Q: How can a small protein grip a surface that mixes positive charges with exposed hydrophobic groups? The target is a pyridoxamine 5'-phosphate oxidase family protein from Methanocella.

Target sequence: MMPGTRFLPELNTEEMHRLLDDVRVGRLGLNDEPQPYIVPTDFGFKDGLIYIHSPAEGKKTALARKDPHVCFEVDRYNDDVTEYQSIIIRGDIEEVLDVAEKREAMRLMAKKAVRSGGWKAHANGGTGMGSITVFKIHIKEMTGIKSPNGGHP

Starting minibinder: SRDDISKEEIDELLRNPNLKADPWLAVEVLLWYLGQKARELLENPDSPEAEEARRDIRDIALQIARRLGVSLETVVEMAREFY

This is the structural model for those sequences.
């Protein structure tokens, strides 16, 4: 029995990691007083870290360098929005300076883009020809919910 | 393996007309292929497998250059940021 219509089941750690592995695009929230700034971004997930890339210059990069306190959201849902999962992450973002770590982050994101099929159907998520900055998010808190009928992936 | 990408898969990706909208994905795929061939190139550089890998890497980089409308040198410079 569901505990009232106001409660949603929670994702466990395995379900959250599977969602992070399977979904290509998340939403990065950045502080930009007085209003938050939210941008969709490709991401990778490895060793408990979220990796993203960004143009070396631009608002996302500038805000990430100014204030490392971020949130990150990932979800998936069917067309009728009767089956869904979502994760909210709170954490700190840090620029990746180590060349080997940058290389592995870019490779991780490429594998995800190719394997998700998004490249073939929706290959418009890139950053253009300019230089790229890589960031990683250190997760401080991660919580997830799913649809009440147990529509497990 | 699922961690590897084949030359055929790369050729198919590089034929995608949307490549210009995401030129860094093309370079990322080159880096992925380079990474999966790295052990053979370093440990057995004179092997037939290493020679094939070098040939395929050159071909991939050239395809990227043609599809993006940039020089091969530009593709190499984009990849070199990660090595």
């Amino acid at each position: 029995m569901m505990p009232g219509t106001r409660f949603l089941p929670e994702l466990n750690t395995e379900e959250m990691h599977r969602l992070l592995d399977d979904v290509r695009v998340g939403r990065l929230g950045l502080n930009d007083e007085p209003q938050p700034y939210i941008v969709p971004t490709d991401f990778g997930f490895k060793d408990g870290l979220i990796y993203i890339h960004s143009p070396a210059e631009g608002k996302k990069t500038a805000l990430a360098r100014k204030d490392p306190h971020v949130c990150f959201e990932v979800d998936r849902y069917n067309d009728d929005v009767t089956e869904y999962q979502s994760i909210i992450i709170r954490g700190d973002i840090e620029e990746v300076l180590d060349v080997a770590e940058k290389r592995e982050a870019m490779r991780l994101m490429a594998k995800k883009a190719v394997r998700s099929g998004g490249w073939k159907a929706h290959a418009n998520g890139g950053t253009g020809m300019g230089s790229i900055t890589v960031f990683k998010i250190h997760i401080k808190e991660m919580t997830g919910i799913k649809s009440p009928n147990g529509g497990h992936p | 393996s699922r961690d590897d990408i084949s030359k055929e898969e790369i050729d198919e990706l590089l034929r995608n007309p949307n490549l210009k909208a995401d030129p860094w994905l093309a370079v990322e795929v080159l880096l992925w292929y380079l990474g999966q061939k790295a052990r053979e190139l370093l440990e057995n550089p004179d092997s037939p497998e290493a020679e094939e890998a070098r040939r395929d890497i050159r071909d991939i980089a050239l395809q990227i250059a043609r599809r993006l409308g940039v020089s091969l040198e530009t593709v190499v410079e984009m990849a070199r940021e990660f090595y």

A: The site pairs an arginine- and lysine-rich helix with a glycine-rich loop, so both charge and shape need matching. All structures and outcomes here are computational predictions about the interface, not measurements.

Q: What does P17A do to the binder?

A: It is predicted to be strongly deleterious. The binder's loop residue Pro17 has no stable target contact, and the alanine design cannot be placed reliably, so contacts don't explain the loss.

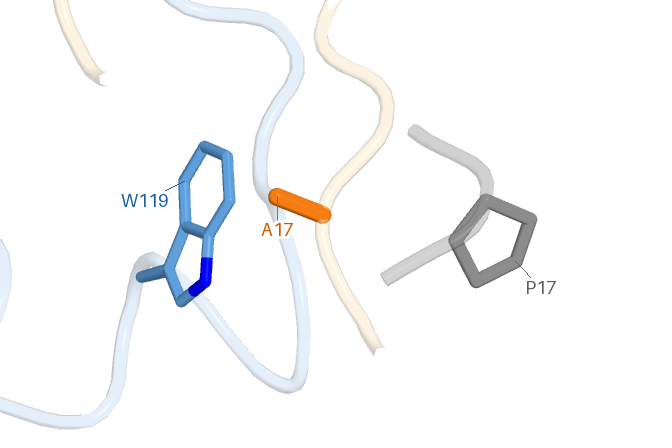
P17A, overlaid on the earlier pose near target Trp119, with the old side chain gray, the new one orange and target residues blue. Here and below, any dashes link polar atoms that lie close in one sampled model; a bond that most other predictions lack is treated as absent in the text.

Q: And N16D + W32M + Y83L?

A: The set is predicted to be neutral. Binder Asp16 adds a hydrogen bond to the backbone of target Trp119, while Met32 loses target Val114 and Leu83 only grazes target Arg103. Gains and losses may cancel.

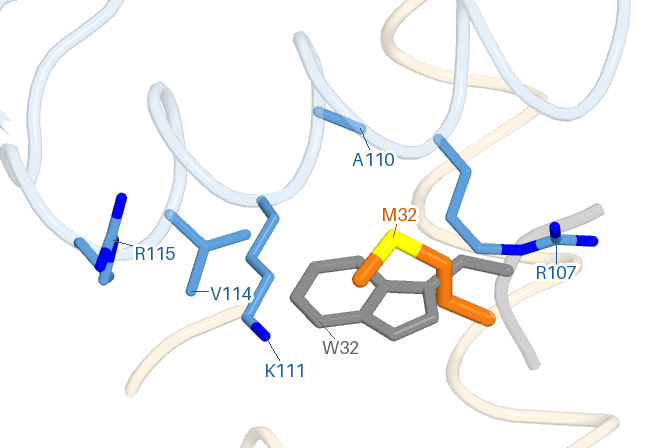
W32M beside target Arg107, Ala110, Lys111 and Val114.

Q: What about L13Y + W24Y + Y83L?

A: Predicted affinity is lower. Originally, binder Leu13 lies against target Val114, Trp24 hydrogen-bonds to the backbone of target Gly128 and Gly130, and Tyr83 meets target Arg103. The new arrangement is uncertain, and no single edit can be blamed.

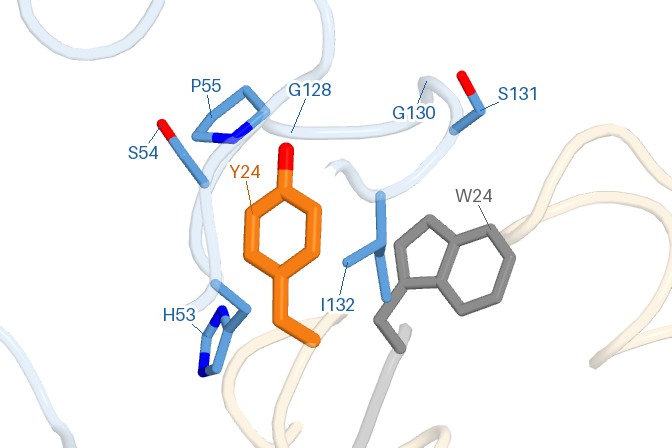
W24Y near target Gly128, Gly130 and Ile132.

Q: How does W32T fare alone?

A: It gives a poorer predicted binder, so the starting design remains the current lead. Trp32, on binder helix 2, covers target Arg107, Ala110, Lys111 and Val114. Threonine probably covers less, though no dependable pose confirms this.

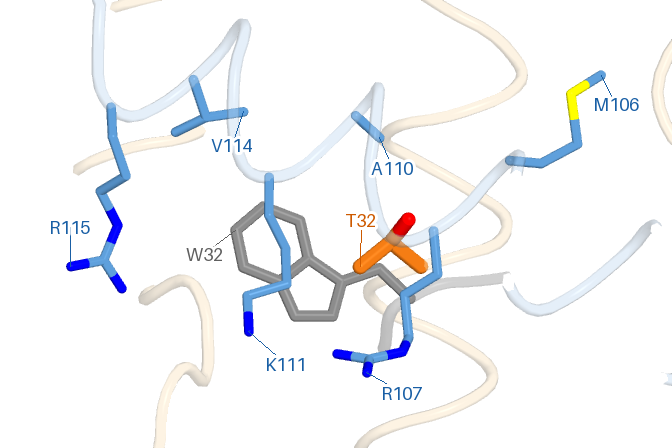
W32T facing target Arg107, Ala110, Lys111 and Val114.

Q: What happens with E28G?

A: It is computed to be highly favorable and becomes the current lead. Glu28, on binder helix 2, presses against target Met106 and Ala110, which glycine hardly reaches. Removing a carboxylate from this hydrophobic patch plausibly avoids the cost of stripping away its water. Binder Asp22 also gains a hydrogen bond to target His53.

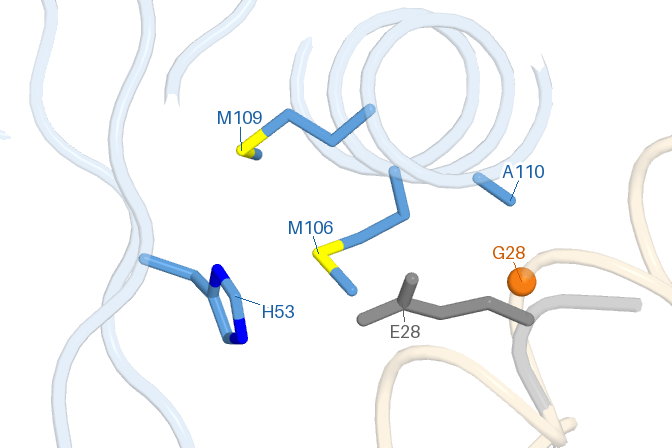
E28G beside target Met106 and Ala110.

Q: What does adding P17A + W32T + G35D do?

A: Predicted affinity is higher, and all three edits carry forward. Binder Ala17 now rests on target Trp119, and Thr32 trades tryptophan's packing for a hydrogen bond to the backbone of target Arg107. Asp35, on binder helix 2, forms a salt bridge with that arginine, which glycine only brushed. The bridge is an appealing explanation, but it isn't isolated: the other two edits, previously unfavorable, may behave differently alongside Gly28.

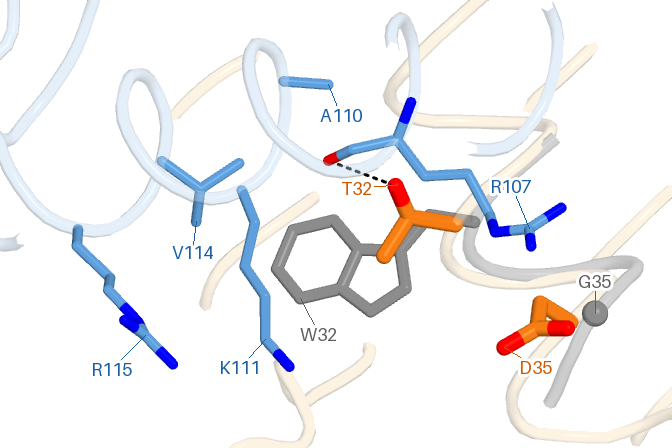
W32T and G35D near target Arg107 and Lys111.

Q: And D4E?

A: Predicted affinity is essentially unchanged. The binder's loop residue Asp4 has no lasting contact in the current lead, and the longer glutamate merely skims target Arg115.

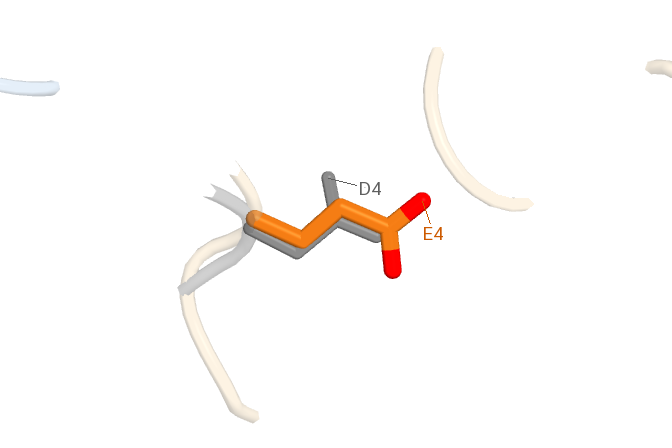
D4E, with no target residue close enough to draw.

Q: What about A17L?

A: This is a much poorer predicted binder. Binder Ala17 touches target Trp119, whereas leucine finds no steady partner, and neighboring binder Asn18 loses its backbone hydrogen bond to that tryptophan. The bulkier side chain may shift the loop.

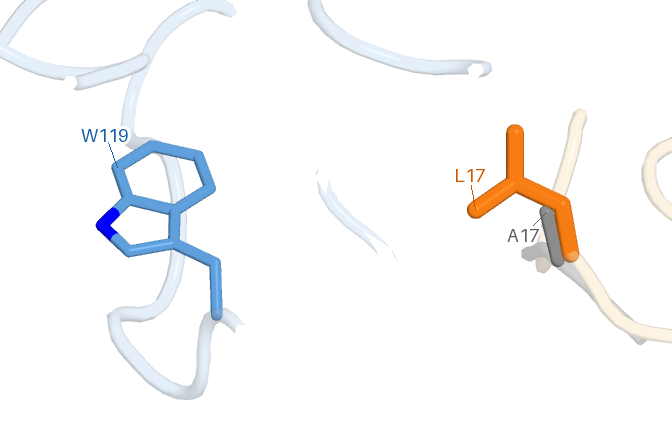
A17L near target Trp119.

Q: How does T74F compare?

A: It is computed to be neutral. On binder helix 4, Phe74 settles against target Met129, which threonine scarcely reached, but binder Met78 loses its hold there. One hydrophobic contact seems to replace another.

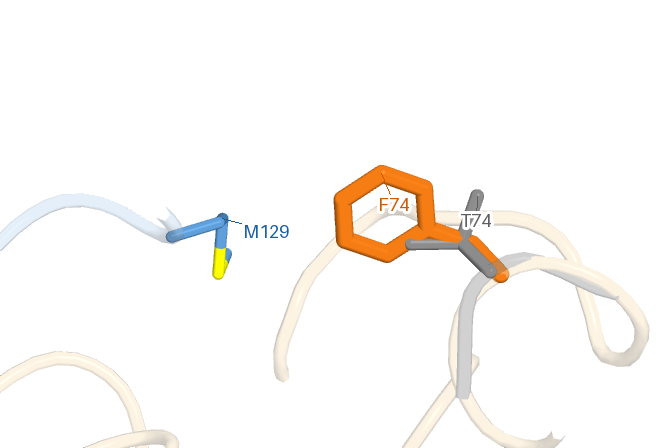
T74F beside target Met129.

Q: What does L13Y do by itself?

A: It is predicted to be beneficial and joins the current lead. On binder helix 1, leucine contacts target Val114, Gly118 and Trp119; tyrosine keeps the first two and exchanges Trp119 for Ala113. Binder Asn16 picks up target Trp119 and a hydrogen bond to the backbone of target Gly117. The flat ring may fit better where the target's helix gives way to loop.

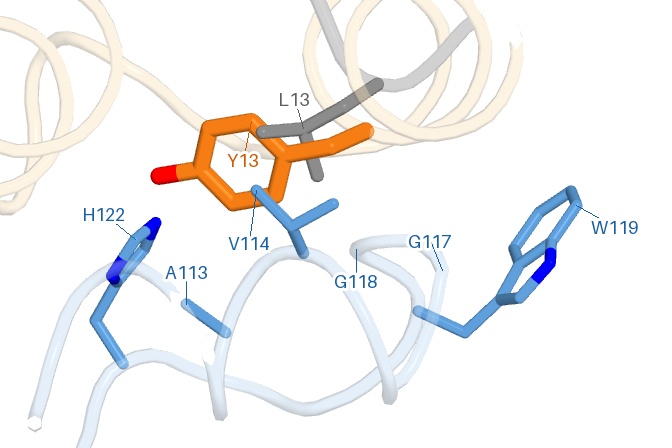
L13Y among target Ala113, Val114, Gly118 and Trp119.

Q: And L19N?

A: Predicted affinity is lower. Neither residue in this binder loop holds a target contact, although binder Ala17 slips off target Gly118. The effect may be indirect, with leucine supporting the loop's shape.

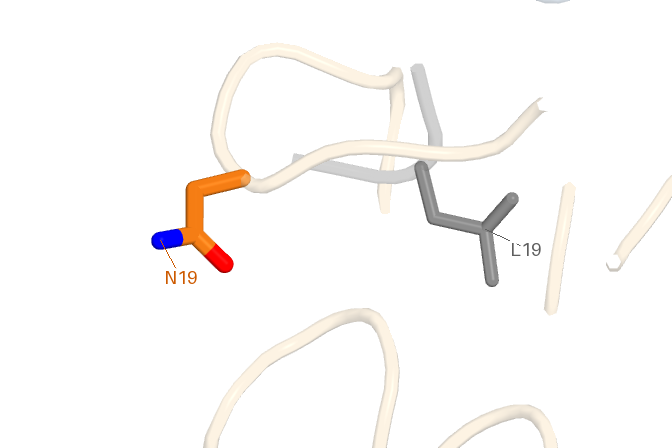
L19N, with the old binder overlaid on the new pose and no target residue close enough to draw.

Q: What comes of P23F?

A: It is computed to be very unfavorable. Pro23, at the start of binder helix 2, nestles against target Gly128 and Met129. Phenylalanine retains only Met129, and binder Asp22 loses target His53 while gaining a salt bridge to target Arg24. The large ring probably disturbs a close fit.

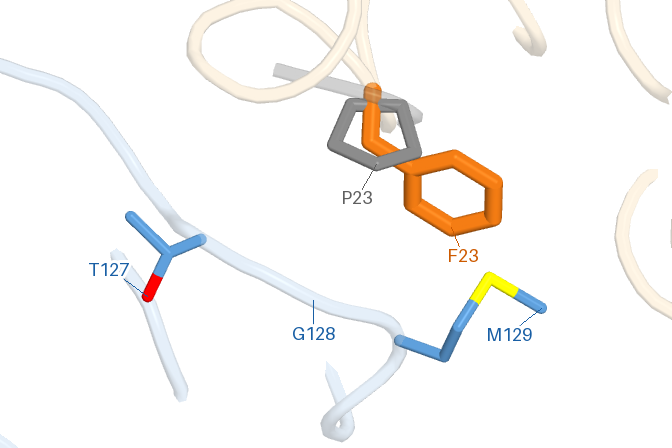
P23F near target Thr127, Gly128 and Met129.

Q: How about L25M?

A: The edit is predicted to be neutral. On binder helix 2, both side chains lie against target Met109, Ala110 and Ala113. Methionine also reaches target Asp42, but either seems to fill this hydrophobic patch adequately.

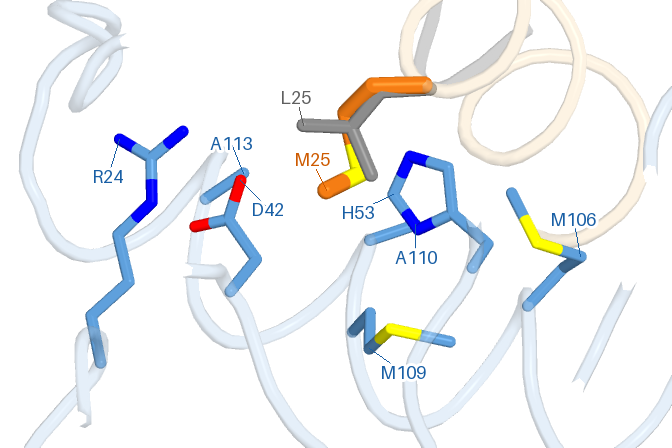
L25M among target Asp42, Met109, Ala110 and Ala113.

Q: What is the effect of F82Y?

A: It makes a poorer predicted binder. Phe82, on binder helix 4, contacts target Lys102, Arg103 and Met106. Tyrosine keeps Met106 and adds target Ile132, but loses the other two, including a backbone hydrogen bond to Arg103. Accommodating the hydroxyl may displace the ring.

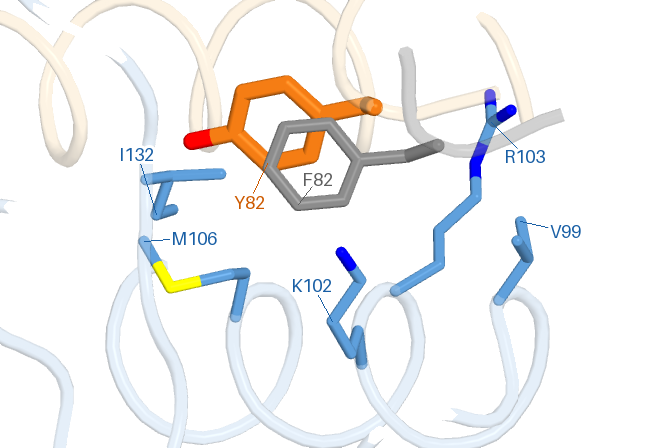
F82Y near target Lys102, Arg103, Met106 and Ile132.

Q: And T32I + D35S + F82Y?

A: Predicted affinity is far lower. Binder Ser35 loses aspartate's salt bridges to target Arg103 and Arg107. Ile32 adds target Ala110, while Tyr82 here keeps target Arg103 but again loses Lys102. Lost charge pairing likely contributes, though D35S isn't tested alone.

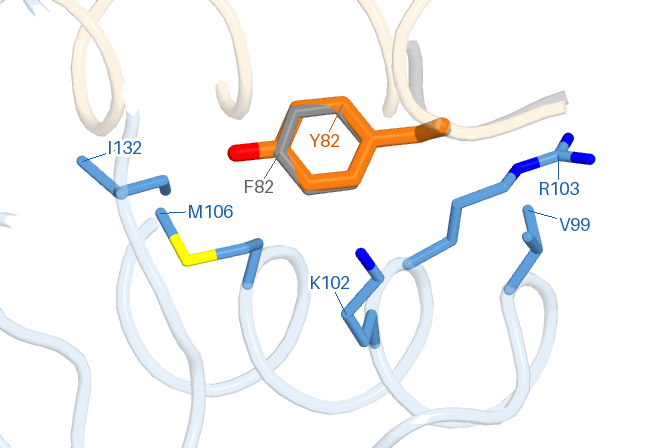
F82Y in the combined design, near target Arg103, Met106 and Ile132.

Q: What about E12T + M78V + Y83M?

A: The combination is predicted to be deleterious. Binder position 12 still just brushes target Gly117, and Val78 keeps target Met129, but Met83 largely gives up tyrosine's packing against target Arg103. That may matter, although the edits can't be separated.

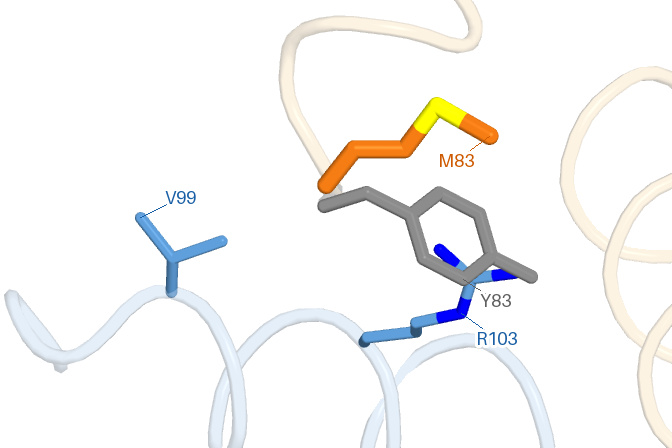
Y83M beside target Val99 and Arg103.

Q: Which design is best overall?

A: The one carrying L13Y + P17A + E28G + W32T + G35D. It is a far better predicted binder than the start, with a confidently modelled interface.

Its sequence: SRDDISKEEIDEYLRNANLKADPWLAVGVLLTYLDQKARELLENPDSPEAEEARRDIRDIALQIARRLGVSLETVVEMAREFY

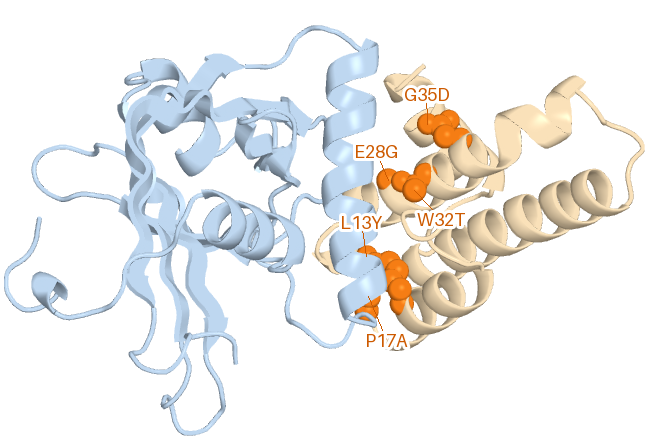
The whole final complex, with the target pale blue, the binder pale orange and side chains that differ from the start as orange spheres.

Q: So what does this target want from a binder?

A: The predictions favor acid where it can pair with a positive charge, as binder Asp35 does with target Arg103 and Arg107, and glycine over glutamate at binder position 28, facing target Met106 and Ala110. Along the target helix, they favor tyrosine at binder position 13, leucine or methionine at 25, and phenylalanine at 82. Binder Pro23 and Trp24 hold the target's glycine-rich loop.

Binder Ala17 and Thr32 are supported only in the company of Gly28 and Asp35. The predictions argue against bulky replacements at binder positions 17 and 23, asparagine at 19, a hydroxyl on the ring at 82 and, less directly, removing the charge at 35.